Side-chain substitutions in a minibinder against a phage major tail protein

The target is a TP901-1 family phage major tail protein from Bacteroidales.

Target sequence: MANSGITWGKPLVEFGLTGEEDAAPSSFKTMPTAEENTVLLTTVKGSANELYGEGHELVARKMQKSYKQLAMSVFIPSGTEEPIPDEDGVVKDEYAVRLTPEDDTLEGFIMRKCSVEVEEEWSSAKGKMLKYIFSSLKPKTGKMIEKYKKAESLDVG

Starting binder sequence: SYSAEELKQMFRRAYMNALLSRMIYDEDPEPAIRRLRRFFRRLLREVERQGGDGEEVRRLYREFLRALRRQ

Predicted complex (target, then binder):
Amino acid sequence: MANSGITWGKPLVEFGLTGEEDAAPSSFKTMPTAEENTVLLTTVKGSANELYGEGHELVARKMQKSYKQLAMSVFIPSGTEEPIPDEDGVVKDEYAVRLTPEDDTLEGFIMRKCSVEVEEEWSSAKGKMLKYIFSSLKPKTGKMIEKYKKAESLDVG
Amino acid sequence: SYSAEELKQMFRRAYMNALLSRMIYDEDPEPAIRRLRRFFRRLLREVERQGGDGEEVRRLYREFLRALRRQ
């Protein structure tokens, strides 16, 4: 396996417009069904800023911030609208995204403020699919990514 | 007792939770790696004892360590 991320089979993925002051949205919509094993969370490392002395010894090193990306390929049935509007693959607004794993022993997460990219994928076998990439941004308060546990999964019963 | 596939899934689950915690909290990975190493050794012996593919488990372990350290 070449990537260093986390892949889920059939997670629940929800999204909504990032709220005022970069708060999580008050309500979320559910992403269309994702193709199994395409839901992937990775870390994109920032570049290093390195300072060298006159003898070429490393004097200081400071990493630029890293960020997280959540990618997925979702099925778009014929005649339905895209879940997130775009212009030539560029999404204008910022979105929150959160993920609840199918397996309740696994922890979920939320990224309250993301830039979104989309690519159309098409094949005769699968029909129209959209690949979404949510890249985390630093919200005004809080963290780029936080643990999230869906409360309604605690059904007694 | 657990099947070889169940043991591999348990191992994968432990890794997934550790990596997510690492991504969120930027914690020192070494304690998680030590716990994962103990888990790996026990599961590897059991998978091989049951006739499973030990090299696949070793490959997963190497990939998991790389991921935890590079986070």

All structures and binding changes described here are computational predictions rather than experimental observations.

1. R13N replaces an arginine in the binder's first helix that forms a salt bridge with target D103 and lies against L106. Predicted binding is reduced relative to the starting design, which remains the reference. The variant cannot be placed reliably, but losing the charge pair is a plausible cost.

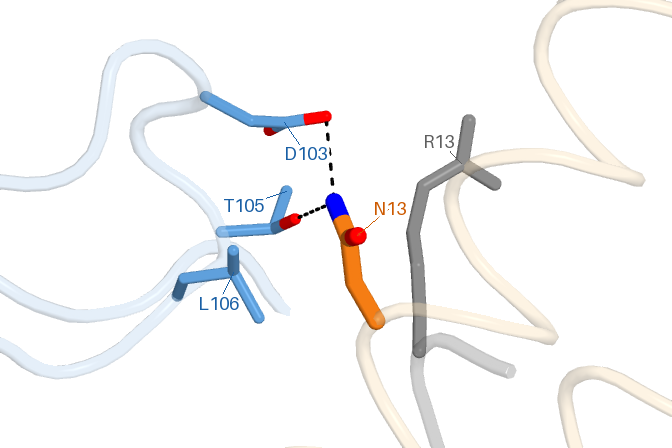
R13N beside target D103, T105 and L106, with the old side chain gray, the new one orange and target residues blue. In every panel, a dashed line is a polar contact in that particular model; some don't hold up in repeat predictions, and the text doesn't count them.

2. M23I alters a first-helix methionine that rests on target I6, L41 and T42. Predicted binding is greatly reduced, and no dependable pose emerges. Isoleucine, branched near the backbone, may lack the reach and flexibility this surface requires.

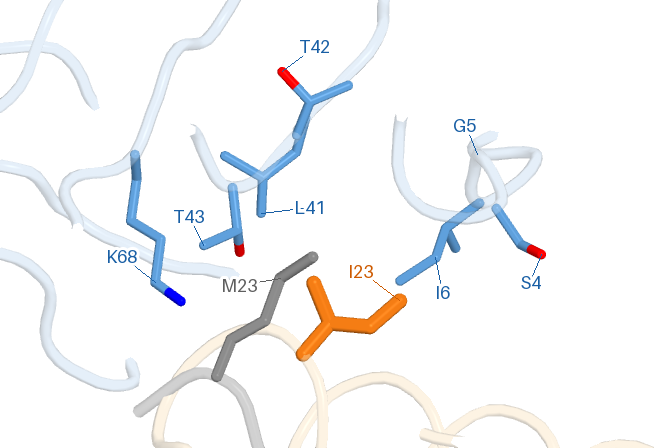
M23I near target I6, L41 and T42.

3. M23I+I24S repeats that substitution and also replaces the binder isoleucine contacting target I145, E146 and K147. Again predicted binding is greatly reduced, with the pose uncertain. Serine offers less nonpolar surface, but M23I alone could account for the result.

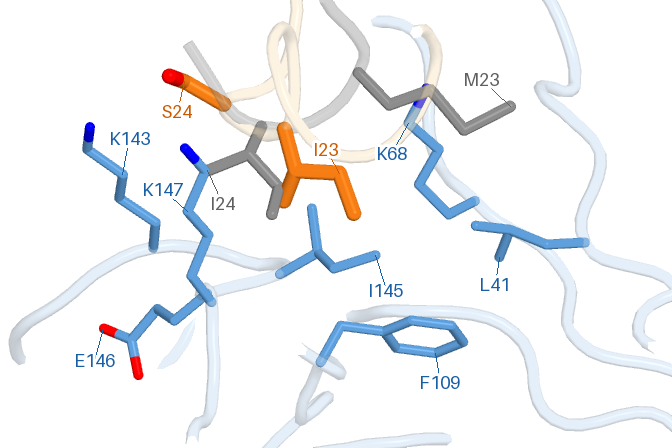
M23I+I24S with target L41, I145, E146 and K147.

4. M16R+R35E changes a first-helix methionine lying against target W8 and L106, and a second-helix arginine without a stable target contact. The pair greatly reduces predicted binding and yields no reliable complex. A charge beside these hydrophobic residues may be unfavorable, although neither substitution is isolated.

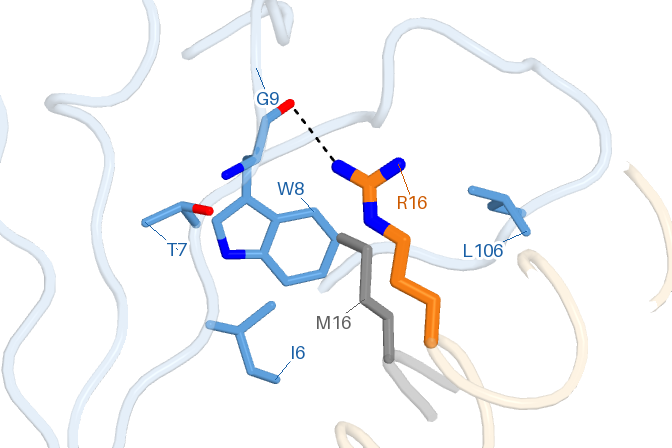
M16R near target W8 and L106.

5. S21N+A67R replaces a first-helix serine that grazes target K147 and a third-helix alanine with no persistent target partner. Predicted binding is reduced. Without a trustworthy pose, the contacts offer no explanation.

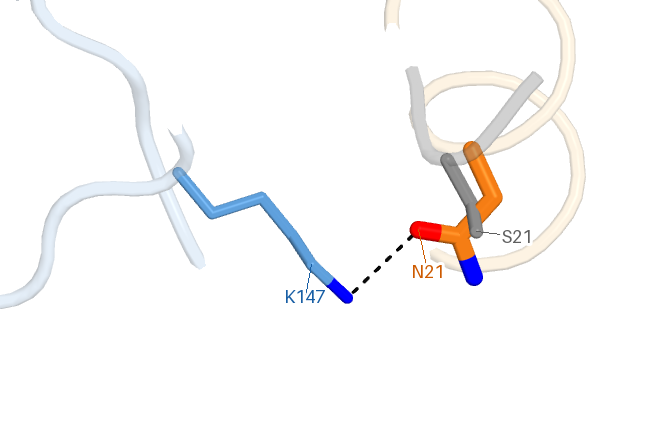
S21N beside target K147.

6. R13N+S21E revisits the arginine paired with target D103 and the serine near target K147. Predicted binding is improved, and this variant becomes the reference. Binder N13 hydrogen-bonds to target D103 and T105 while still touching L106, and binder E21 forms a salt bridge with target K147, which loses its contact with binder Y25. Since R13N alone is unfavorable, S21E appears responsible, probably through the new charge pair.

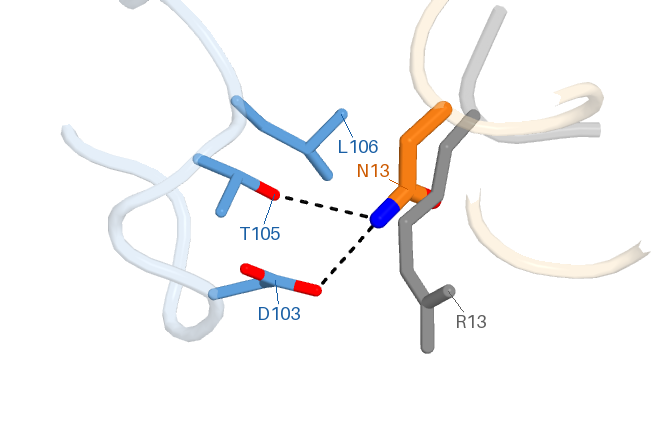
R13N with target D103, T105 and L106.

7. L20I exchanges a first-helix leucine, seated against target I6, E107 and F109, for its isomer. Predicted binding is sharply reduced, and the binder's placement becomes uncertain. Hydrophobicity barely changes, so leucine's shape seems to matter.

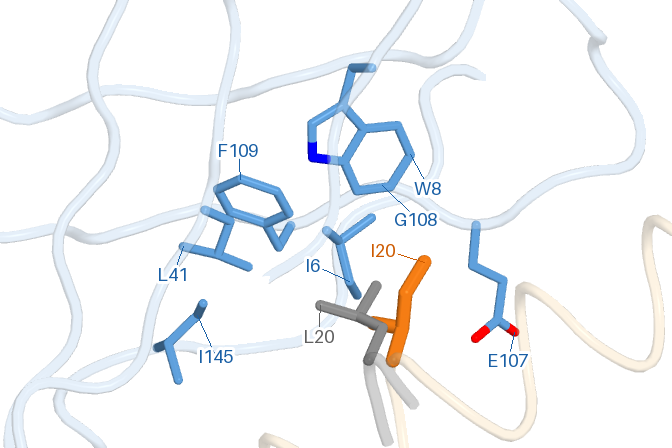
L20I among target I6, E107 and F109.

8. N13D+E21I alters the binder's hydrogen-bonding partner for target D103 and T105 and its salt-bridge partner for target K147. The result is greatly reduced predicted binding, without a credible pose. Aspartate may repel D103, and isoleucine cannot pair with lysine's charge; either could contribute.

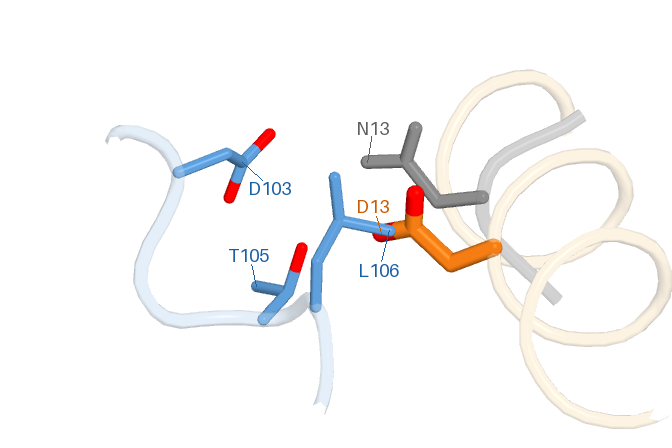
N13D, laid onto the reference pose, near target D103, T105 and L106.

9. M16Q+E27D changes the methionine that now touches target L106 and a loop glutamate lacking steady target contacts. Predicted binding is improved, and both substitutions enter the reference. Binder Q16 reaches target I6 as well as L106, while binder D27 remains unengaged. The added packing may help, but the two effects cannot be separated.

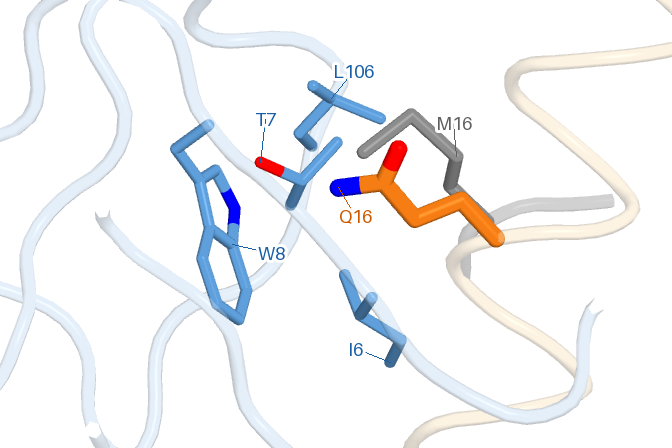
M16Q near target I6 and L106.

10. D26G removes a binder loop side chain that hydrogen-bonds to target S66 and pairs with K68. Predicted binding is reduced. Glycine makes neither contact, and a salt bridge between binder R35 and target E107 also disappears. These losses, perhaps with a looser loop, may explain the decline.

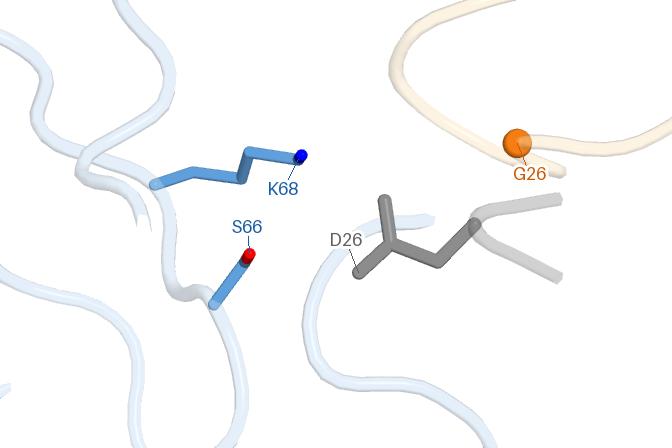
D26G beside target S66 and K68.

11. I24V shortens the first-helix residue lying on target I145, E146 and K147. Predicted binding is essentially unchanged, so the reference keeps isoleucine. Valine contacts target K143, I145 and E146, suggesting that this patch accommodates a smaller branched side chain.

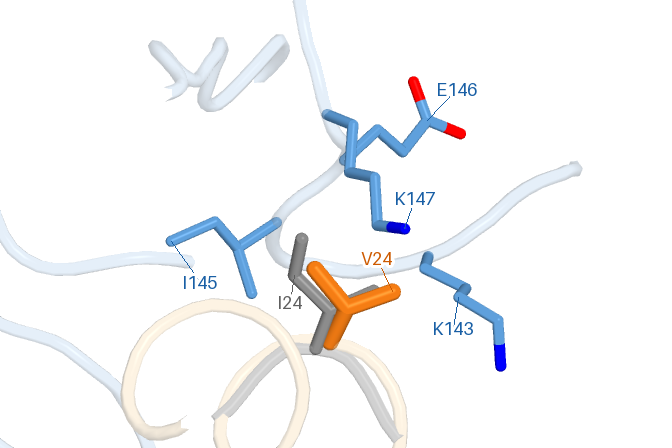
I24V with target K143, I145, E146 and K147.

12. R70Y replaces a third-helix arginine whose backbone hydrogen-bonds to target K45. With predicted binding about the same, the substitution is not retained. Tyrosine makes no lasting target contact, so that bond appears dispensable.

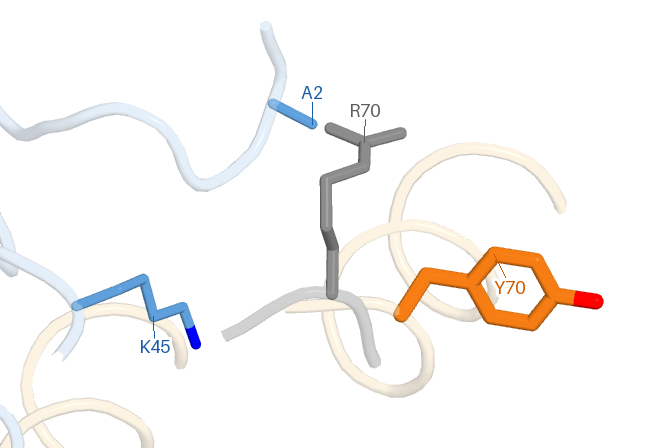
R70Y near target A2 and K45.

13. Q16I+N17L changes the glutamine touching target I6 and L106, and the adjacent asparagine, which hydrogen-bonds to the backbone of target T105 and E107. Predicted binding is greatly reduced, and no pose is well supported. Leucine's side chain cannot supply those bonds, though isoleucine may also fit poorly.

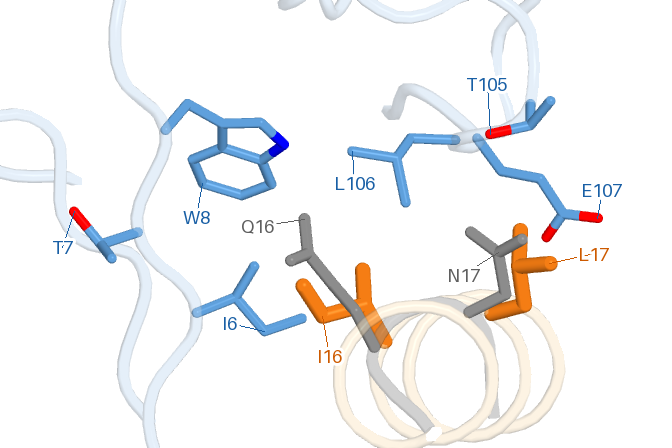
Q16I+N17L, laid onto the reference pose, near target I6, T105, L106 and E107.

14. N17M replaces only that asparagine, which also rests against target L106 and E107. This too greatly reduces predicted binding. Methionine touches target W8, L106 and E107 but makes no backbone bonds, and binder N13 loses its bond to target D103. Binder Q16 leaves target L106 and bonds to the T7 backbone. The new contacts apparently cannot replace asparagine's polar anchoring.

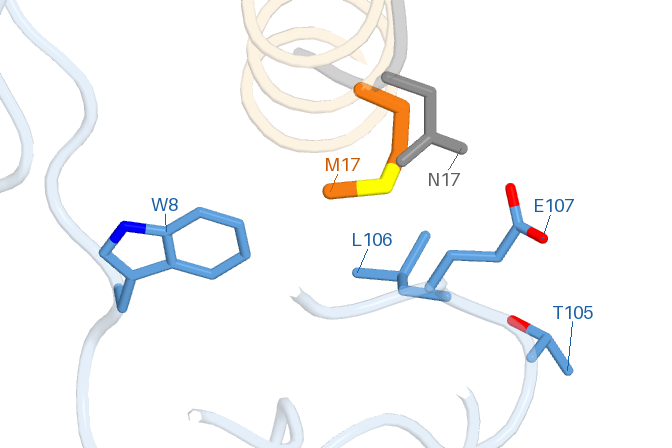
N17M with target W8, T105, L106 and E107.

15. R35K alters the second-helix arginine that pairs with target E107 and sits near the like-charged K147. Predicted binding is improved, and lysine joins the reference. It keeps both relationships, while binder E21 approaches target E107 and binder L20 loses contact with target I6. These changes do not explain the gain.

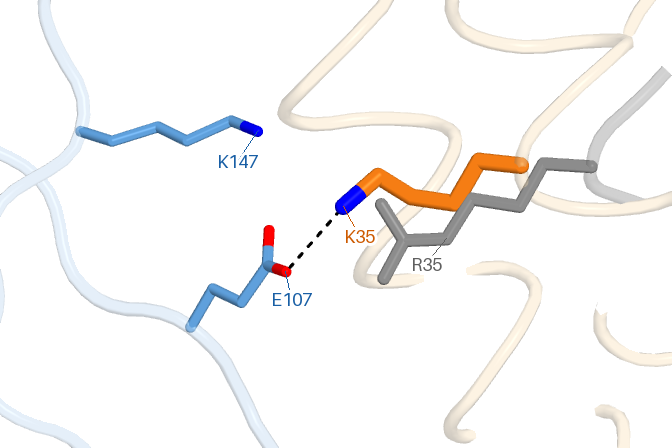
R35K near target E107 and K147.

16. Y25N replaces a loop tyrosine that leans on target K143. The substitution improves predicted binding and is carried forward. Both binder N25 and the backbone of binder I24 hydrogen-bond to K143. Binder D27 takes over the salt bridge with target K68 from binder D26, which also releases target S66. The smaller polar residue may let the loop settle more favorably.

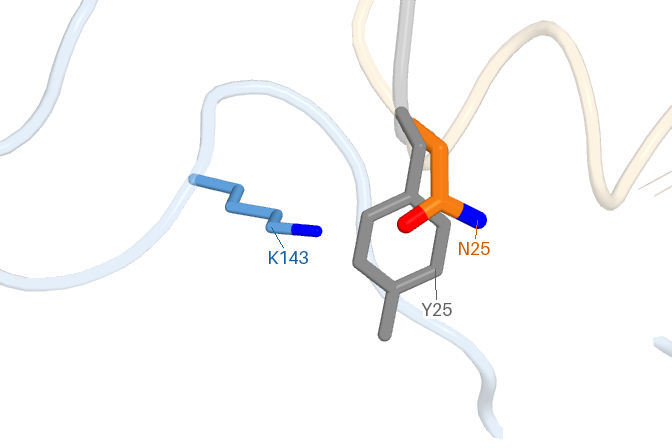
Y25N beside target K143.

17. Y15R+K35E changes a first-helix tyrosine without stable target contacts and the lysine paired with target E107. Predicted binding is greatly reduced. Neither new residue engages the target steadily, and binder N25 loses its bond to target K143. The broken salt bridge is a likely cause, although Y15R may contribute.

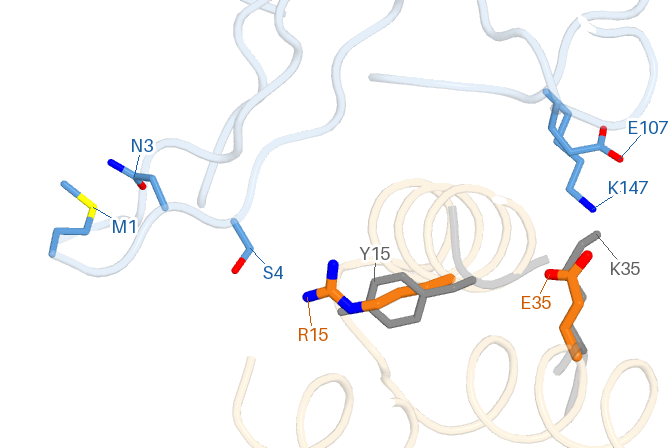
Y15R+K35E with target N3, S4, E107 and K147.

18. L20S+E21H replaces the leucine contacting target I6, E107 and F109 and the glutamate paired with target K147. The variant shows greatly reduced predicted binding and no reliable pose. Loss of nonpolar packing, the salt bridge, or both could be responsible.

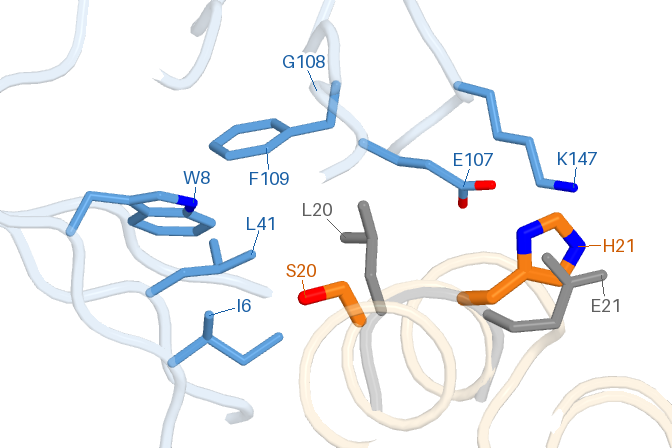
L20S+E21H, laid onto the reference pose, near target I6, E107, F109 and K147.

The best design overall is variant 16, which carries R13N+M16Q+S21E+Y25N+E27D+R35K. Its predicted binding is greatly improved over the start, and its interface is modelled with confidence.

Final binder sequence: SYSAEELKQMFRNAYQNALLERMINDDDPEPAIRKLRRFFRRLLREVERQGGDGEEVRRLYREFLRALRRQ

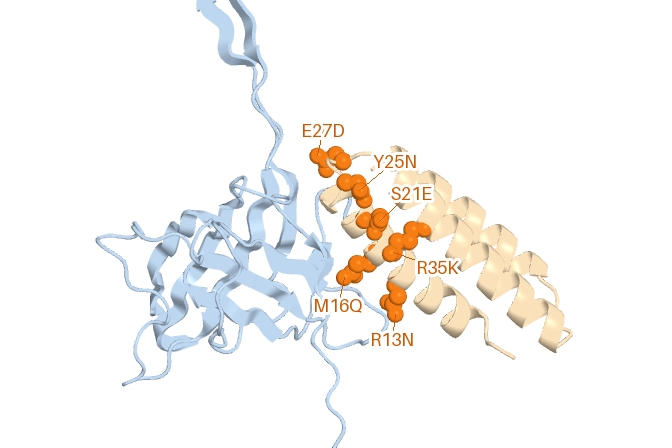
The final complex, with the target pale blue, the binder pale orange and substituted side chains as orange spheres.

Against this target, the predictions favor a first helix that combines well-fitted hydrophobic side chains with short polar ones. Binder L19, L20 and M23 together cover target I6, L41, T42 and F109, while binder Q16 lies on target I6 and L106. Binder position 24 accepts isoleucine or valine against target I145. Asparagine is favored at binder position 17, bonding to the backbone of target T105 and E107, and works at position 13, facing target D103, when binder E21 is also present.

Around this core, the predictions favor complementary polar groups on the binder: E21 for target K147, N25 for target K143, a loop aspartate for target S66 and K68, and K35 for target E107. They disfavor isoleucine at binder positions 20 and 23, hydrophobic replacements at 17 and glycine at 26. Acidic residues at 13 or 35 and arginine at 16 also look unfavorable, though that evidence comes only from paired substitutions.